User: The target is a transposase zinc-ribbon domain-containing protein from Roseobacteraceae.

Target sequence: MDPGDINKFDGYFWQALALSLPEEGVAHCFPDEPSRLERLIEVRWPHGPKCSNCGNEGGSWIKTRRLFQCEQCRHQFSATSGTALHRSRLSLGVWFGAAEAIIQYRTRYFIGEDMPAHALAQKFDIHYVSARRVRKIINAEIAKGDAGILLSAICVRPQEHANF

Starting binder: MNKEKLKNGFEKLQKFLEKFKKEEGLSEESKEIIEEVDKSLKEVAEGLDSDDLERVEKNIWAASNGILLLFLKKLDPEMYERLKEKLEKEQQ

Computed backbone of the complex, before any changes:
């Protein structure tokens, strides 16, 4: 058996990704919206915010609104500005939970069947149209790998998913 | 899930199983995993014949994880133990 054959096995990708999720679940690990937002800030800007309008790195936090204001162009933005999560009316709890659910679902269907939008809608008590959009965005985030903000946020210790 | 995709998945898993069966120097633990995968794939074949798609899906999942454990036992023993523990919890 060639060692490289594991990379041709669809189950490897999904199980490695699932093992990078918090063992007790994202809801336990990030129990409220402030903790989820703090996680996005940490992941997106480990060295401090970068302005989504002009790219400048200097500025100040407006703590009551959870916005960063660029000192150069005065643009105000959040950790979700310029991401796939921008302008969503859904909570970060829904985004984190749905991403976890889609990953776990894929570990049970090794041929790559996507989580049904109806099942996602029922699980998170959201409209079917919203569930279809959430699923589409999350699948796009998974395809980005390390470049995706959502996977970086919820995959807290991914030592297995990319090591070989 | 449609039946043709399940049948293709079954055939792919069967090919991997046959490759592992031909390896020499397998541990007793690896031989036990091979036996469980073989049992699961027989359940898949019977489920496909009887159009019992829930039976097929359950056993494809079980066989898929067994094949992955066989890969990981040599390639990544730490991930092997973590996956094994995860799967045991999911059976509860």
């Amino acid at each position: 058996m060639d060692p490289g054959d594991i990379n041709k096995f669809d189950g490897y990708f999904w199980q490695a990704l699932a093992l990078s999720l918090p063992e007790e679940g994202v809801a336990h690990c990030f129990p409220d919206e402030p903790s989820r937002l703090e996680r996005l800030i940490e992941v997106r800007w480990p060295h401090g915010p970068k302005c989504s309008n002009c790219g400048n790195e200097g500025g100040s936090w407006i703590k009551t609104r959870r916005l960063f204001q660029c000192e150069q162009c005065r643009h105000q933005f959040s950790a979700t500005s310029g991401t796939a999560l921008h302008r969503s009316r859904l909570s970060l709890g829904v985004w984190f939970g749905a991403a976890e659910a889609i990953i776990q679902y894929r570990t049970r269907y090794f041929i790559g069947e996507d989580m049904p939008a109806h099942a996602l809608a029922q699980k998170f008590d959201i409209h079917y149209v919203s569930a279809r959009r959430v699923r589409k965005i999350i699948n796009a985030e998974i395809a980005k790998g390390d470049a995706g903000i959502l996977l970086s946020a919820i995959c807290v210790r991914p030592q297995e998913h990319a090591n070989f | 899930m449609n039946k043709e995709k399940l049948k293709n998945g079954f055939e792919k898993l069967q090919k991997f199983l046959e490759k592992f069966k031909k390896e020499e120097g397998l541990s007793e633990e690896s031989k036990e995993i091979i036996e469980e995968v073989d049992k699961s794939l027989k359940e898949v074949a019977e489920g496909l014949d009887s159009d019992d798609l829930e039976r097929v899906e359950k056993n494809i999942w079980a066989a898929s994880n067994g094949i992955l454990l066989l890969f990981l036992k040599k390639l990544d023993p730490e991930m092997y133990e973590r996956l094994k523990e995860k799967l045991e919890k999911e059976q509860q």

Advisor: All structures and binding effects here are computed, not measured.

User: Before I order L6I/E57Y, is it predicted to hurt binding?

Advisor: Yes, predicted binding suffers. Binder I6 and Y57 rest against target I111 and Y109 respectively, which the old residues only graze. These closer contacts don't explain the loss.

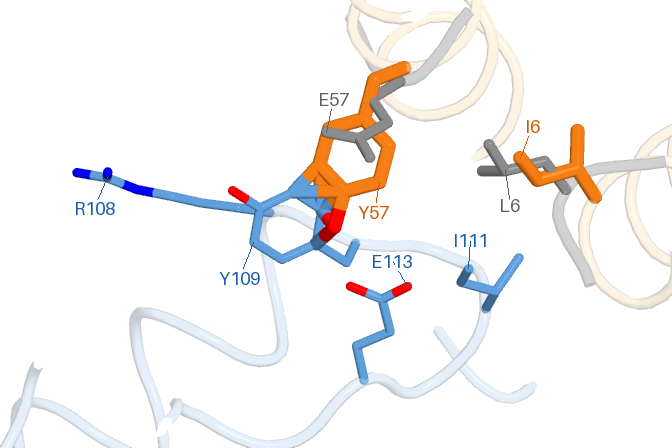
L6I/E57Y near target R108, Y109, I111 and E113, with old side chains gray, new ones orange and target residues blue. Throughout, dashed lines are the polar contacts of just the one model drawn; the discussion ignores those that don't recur across predictions.

User: Does K12E/L75A weaken or strengthen the association?

Advisor: It weakens the modelled association. Binder residue 12 trades a salt bridge with target D10 for contact with F110, which binder I60 leaves. Binder A75 meets target F164 instead of P3 and I6. Either mutation could be responsible.

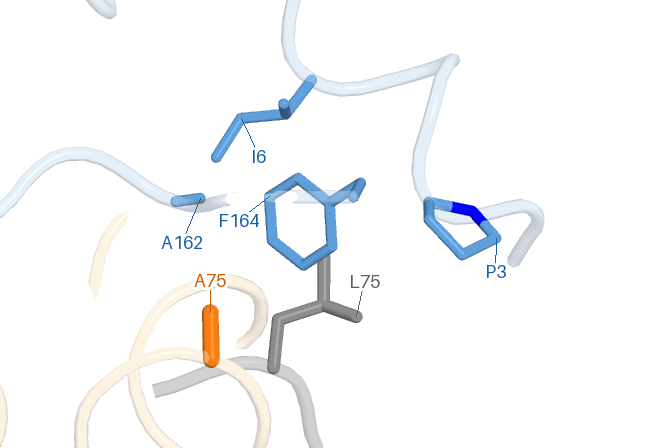
L75A near target P3, I6 and F164.

User: True or false: I67W/K86S changes binding very little.

Advisor: False; predicted binding deteriorates sharply. Originally, binder I67 touches target F9, while binder K86 hydrogen-bonds to target Q15 and lies against L19. The variant cannot be placed reliably, so crowding by tryptophan or lost reach with serine is conjecture.

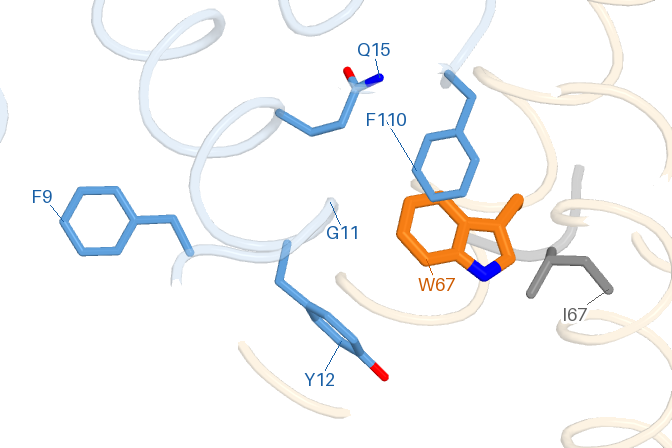
I67W near target F9, Y12, Q15 and F110.

User: Does L13V/K86Q lose or gain affinity?

Advisor: It loses much predicted affinity. Both side chains shorten, where binder L13 meets target F9 and binder K86 meets target Q15 and L19. Without a trustworthy model of the complex, the new contacts are unknown.

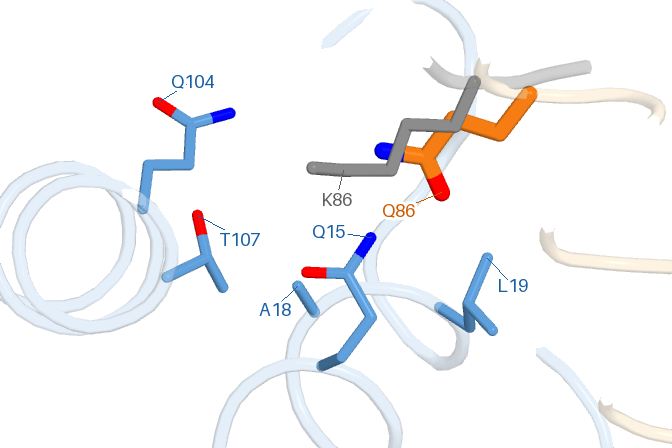
K86Q near target Q15 and L19.

User: Does L6F/K19I make the association less stable?

Advisor: Yes, it is predicted to be less stable. Isoleucine cannot keep binder K19's salt bridge to target D5, and phenylalanine adds bulk where binder L6 skims target I111. The bound arrangement is too uncertain to assign blame.

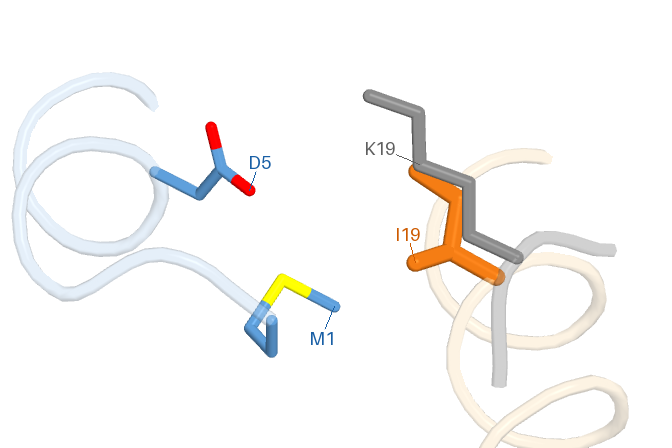
K19I near target M1 and D5.

User: Imagine changing only M1P/L72F. How would affinity compare?

Advisor: Predicted affinity is higher, and this replaces the starting design as the running best. Binder L72 only brushes target I6 and Y12, whereas F72 nestles among target Y12, Q15, A16 and L19. Binder P1 keeps target Y109 but releases I111 and E113. Elsewhere, binder R82 gains a hydrogen bond to target R157's backbone, and binder K12 loses its salt bridge. Filling a largely hydrophobic patch plausibly helps, though this trial isolates neither mutation.

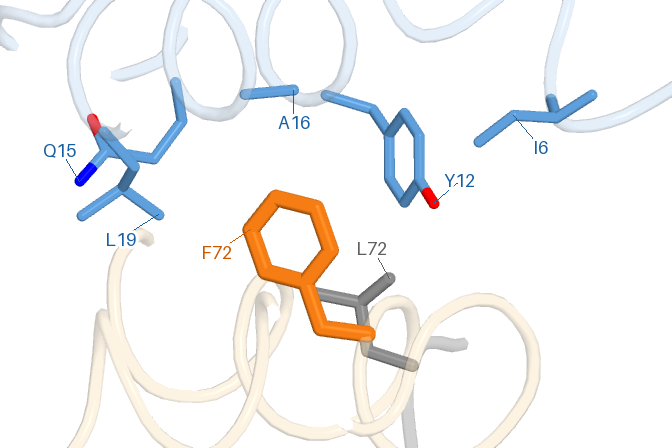
L72F near target Y12, Q15, A16 and L19.

User: Before I add E85K to that design, does it hurt binding?

Advisor: No, it is predicted to help, and it carries forward. Binder E85 sits near target E23, another negative charge. Lysine turns that likely repulsion into a salt bridge.

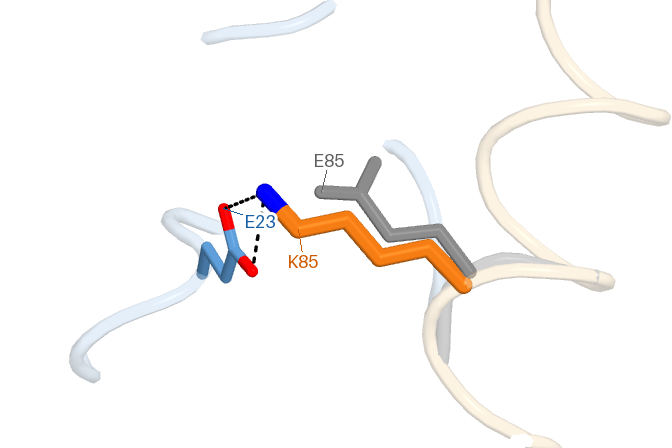
E85K near target E23.

User: Does R82V weaken or strengthen the association?

Advisor: It greatly weakens the predicted association. Binder R82 hydrogen-bonds to the backbones of target L19 and R157. Valine touches target L19 and P158, but its side chain cannot donate those bonds, which apparently outweigh the repulsion between the two arginines.

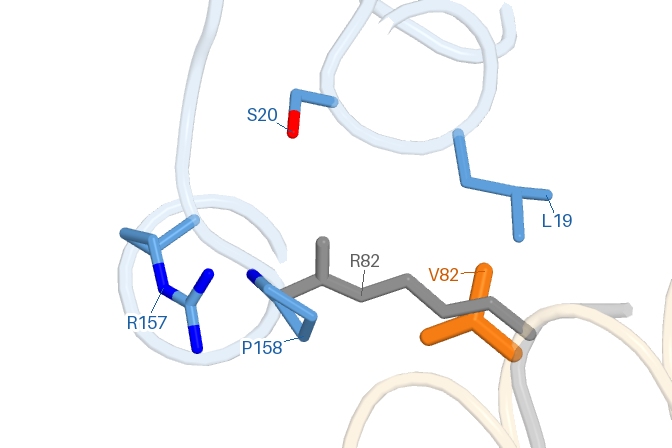
R82V near target L19, R157 and P158.

User: True or false: K19R changes binding very little.

Advisor: False; computed binding falls steeply. Arginine keeps the salt bridge with target D5 and contact with M1, but fits less closely against D5, and binder K85 loses its bridge to target E23. Positive charge alone seems insufficient here.

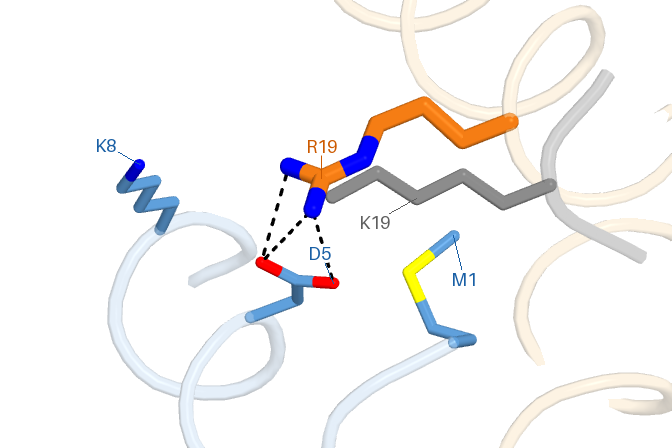
K19R near target M1, D5 and K8.

User: Does K12E/W61N lose or gain affinity?

Advisor: It gains predicted affinity, and both mutations stay. Binder W61 leans on target R108, whereas N61 meets target Y109 and hydrogen-bonds to its backbone. Binder residue 12 is peripheral before and after, grazing target K8 and then F110. A small amide may suit this target loop, but its contribution isn't isolated.

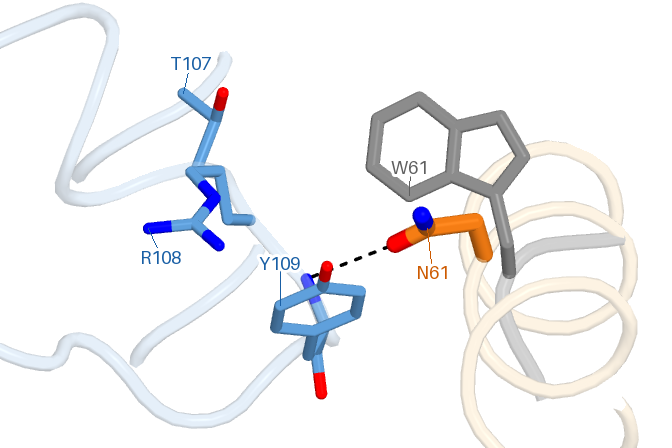
W61N near target T107, R108 and Y109.

User: Does L83I make the association less stable?

Advisor: Yes, far less stable in the prediction. Binder I83 keeps target Q15 and adds L19, but binder D76 loses its hydrogen bond to target Q159, and binder I60 and M79 leave target Y109 and A16. Branching near the backbone may shift the helix.

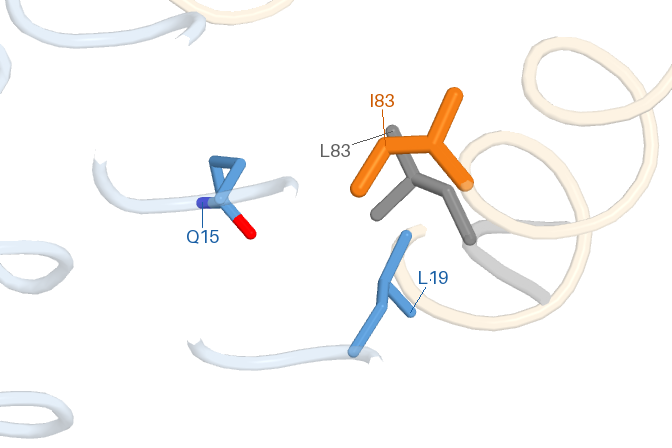
L83I near target Q15 and L19.

User: Suppose the running best gains only E12R/E23Y. How would affinity compare?

Advisor: Expected affinity is much lower. Binder R12 lies closer against target F110, but binder Y23 hardly reaches target M1, whose backbone the glutamate hydrogen-bonds. Losing that anchor may contribute.

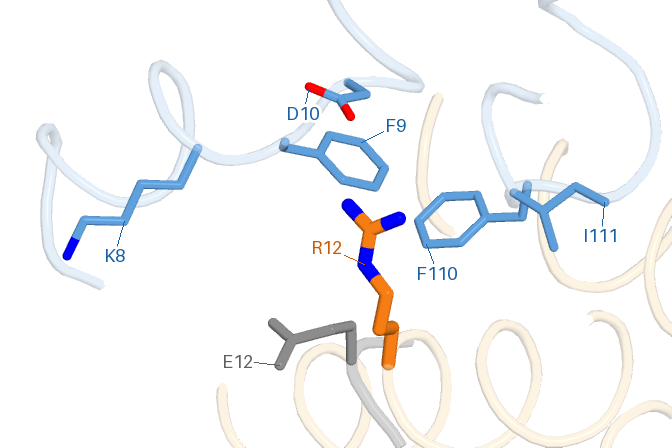
E12R near target K8, D10 and F110.

User: Before I order F72L/R82M, does it hurt binding?

Advisor: Yes, predicted binding suffers badly. Binder L72 touches target I6 in place of the ring's whole patch. Binder M82 stays against target L19 but loses arginine's backbone hydrogen bonds, as valine does. Both losses may matter.

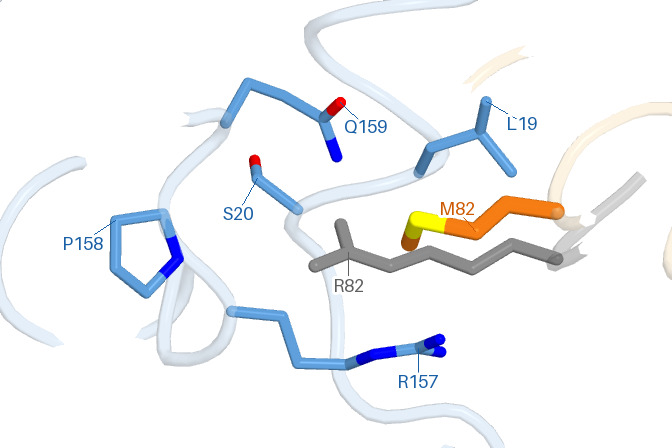
R82M near target L19, R157 and P158.

User: Does F16Y weaken or strengthen the association?

Advisor: Neither, as modelled, so binder F16 stays. Tyrosine keeps target F9 and F110 and adds M1. The shared aromatic ring probably does the useful work.

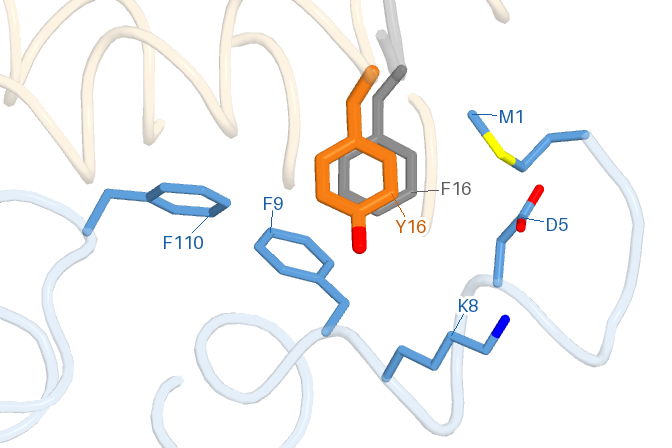
F16Y near target M1, F9 and F110.

User: True or false: K19Q/E57G changes binding very little.

Advisor: False; predicted binding deteriorates greatly. Neutral binder Q19 retains target M1 but loses the D5 salt bridge. Binder G57 nearly loses touch with target Y109, and glycine may also loosen its helix. These effects can't be separated.

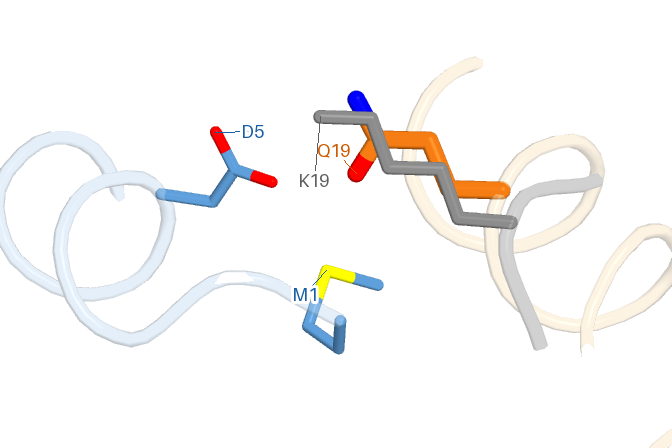
K19Q near target M1 and D5.

User: Does F72W lose or gain affinity?

Advisor: It loses a great deal of computed affinity. Tryptophan still meets target Y12, Q15, A16 and L19, but binder I67 and L68 leave target F9, and binder F71 leaves target Y12. The larger ring may prop its neighbors away.

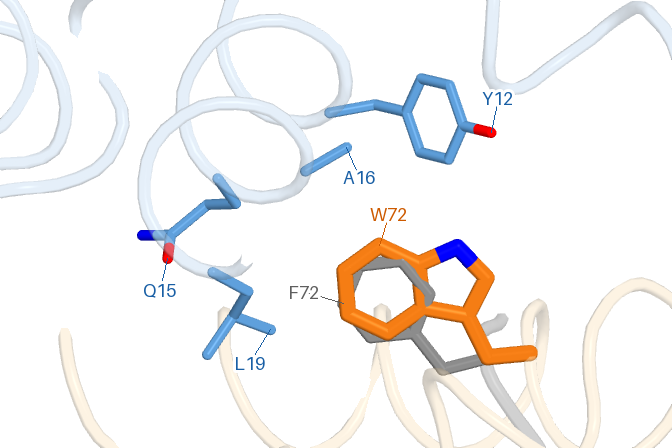
F72W near target Y12, Q15, A16 and L19.

User: Does F71R make the association less stable?

Advisor: Yes, modelled stability drops sharply. Binder F71 sits among target M1, I6, F9 and Y12. Arginine keeps only Y12 and forms a salt bridge with target D10, while binder K19 loses target M1 and D5. The new charge pair apparently cannot replace that hydrophobic cluster.

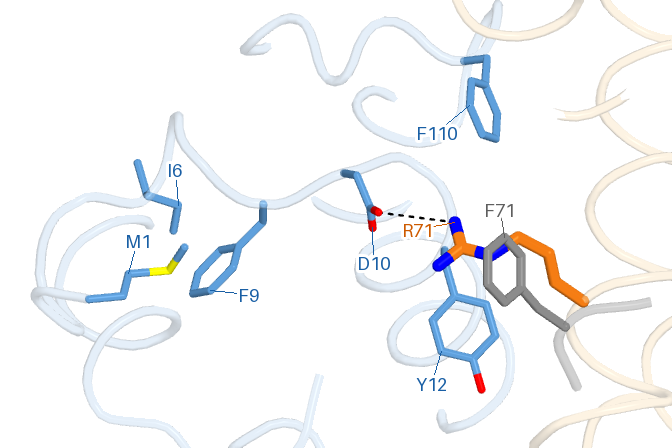
F71R near target M1, I6, F9, D10 and Y12.

User: Which design is best overall?

Advisor: The one carrying M1P/K12E/W61N/L72F/E85K, which is predicted to bind far better than the start and has a confidently modelled interface.

Its sequence: PNKEKLKNGFEELQKFLEKFKKEEGLSEESKEIIEEVDKSLKEVAEGLDSDDLERVEKNINAASNGILLLFFKKLDPEMYERLKKKLEKEQQ

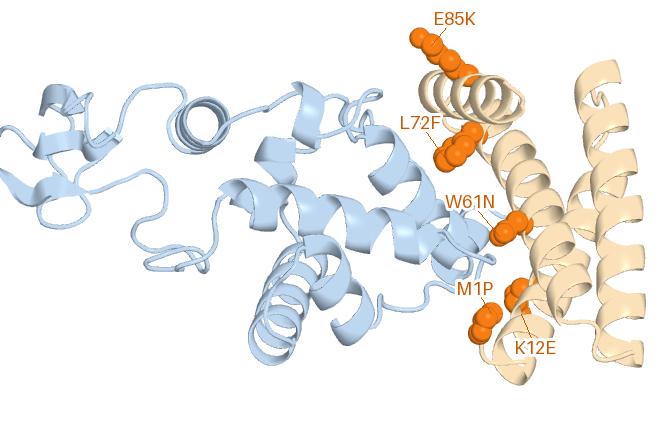
The final complex, with the target pale blue, the binder pale orange and side chains differing from the start as orange spheres.

User: What does this target want from a binder?

Advisor: The predictions favor a closely fitted hydrophobic center: binder F71 against target M1, I6, F9 and Y12, and binder F72 against target Y12, Q15, A16 and L19. Binder I67 and L68 cover target F9, as does phenylalanine or tyrosine at binder position 16.

Around that center, they favor binder K19 and K85 opposite target D5 and E23 respectively, and binder R82 bonding to the backbones of target L19 and R157. Binder N61 and E23 also bond to the target's backbone, though their support comes only from paired mutations.

They disfavor tryptophan at binder position 72, arginine at 71, valine at 82 and a negative charge at 85. Even the conservative swaps K19R and L83I are costly in the models, so an added contact or a preserved charge has to be weighed against what the rest of the interface loses.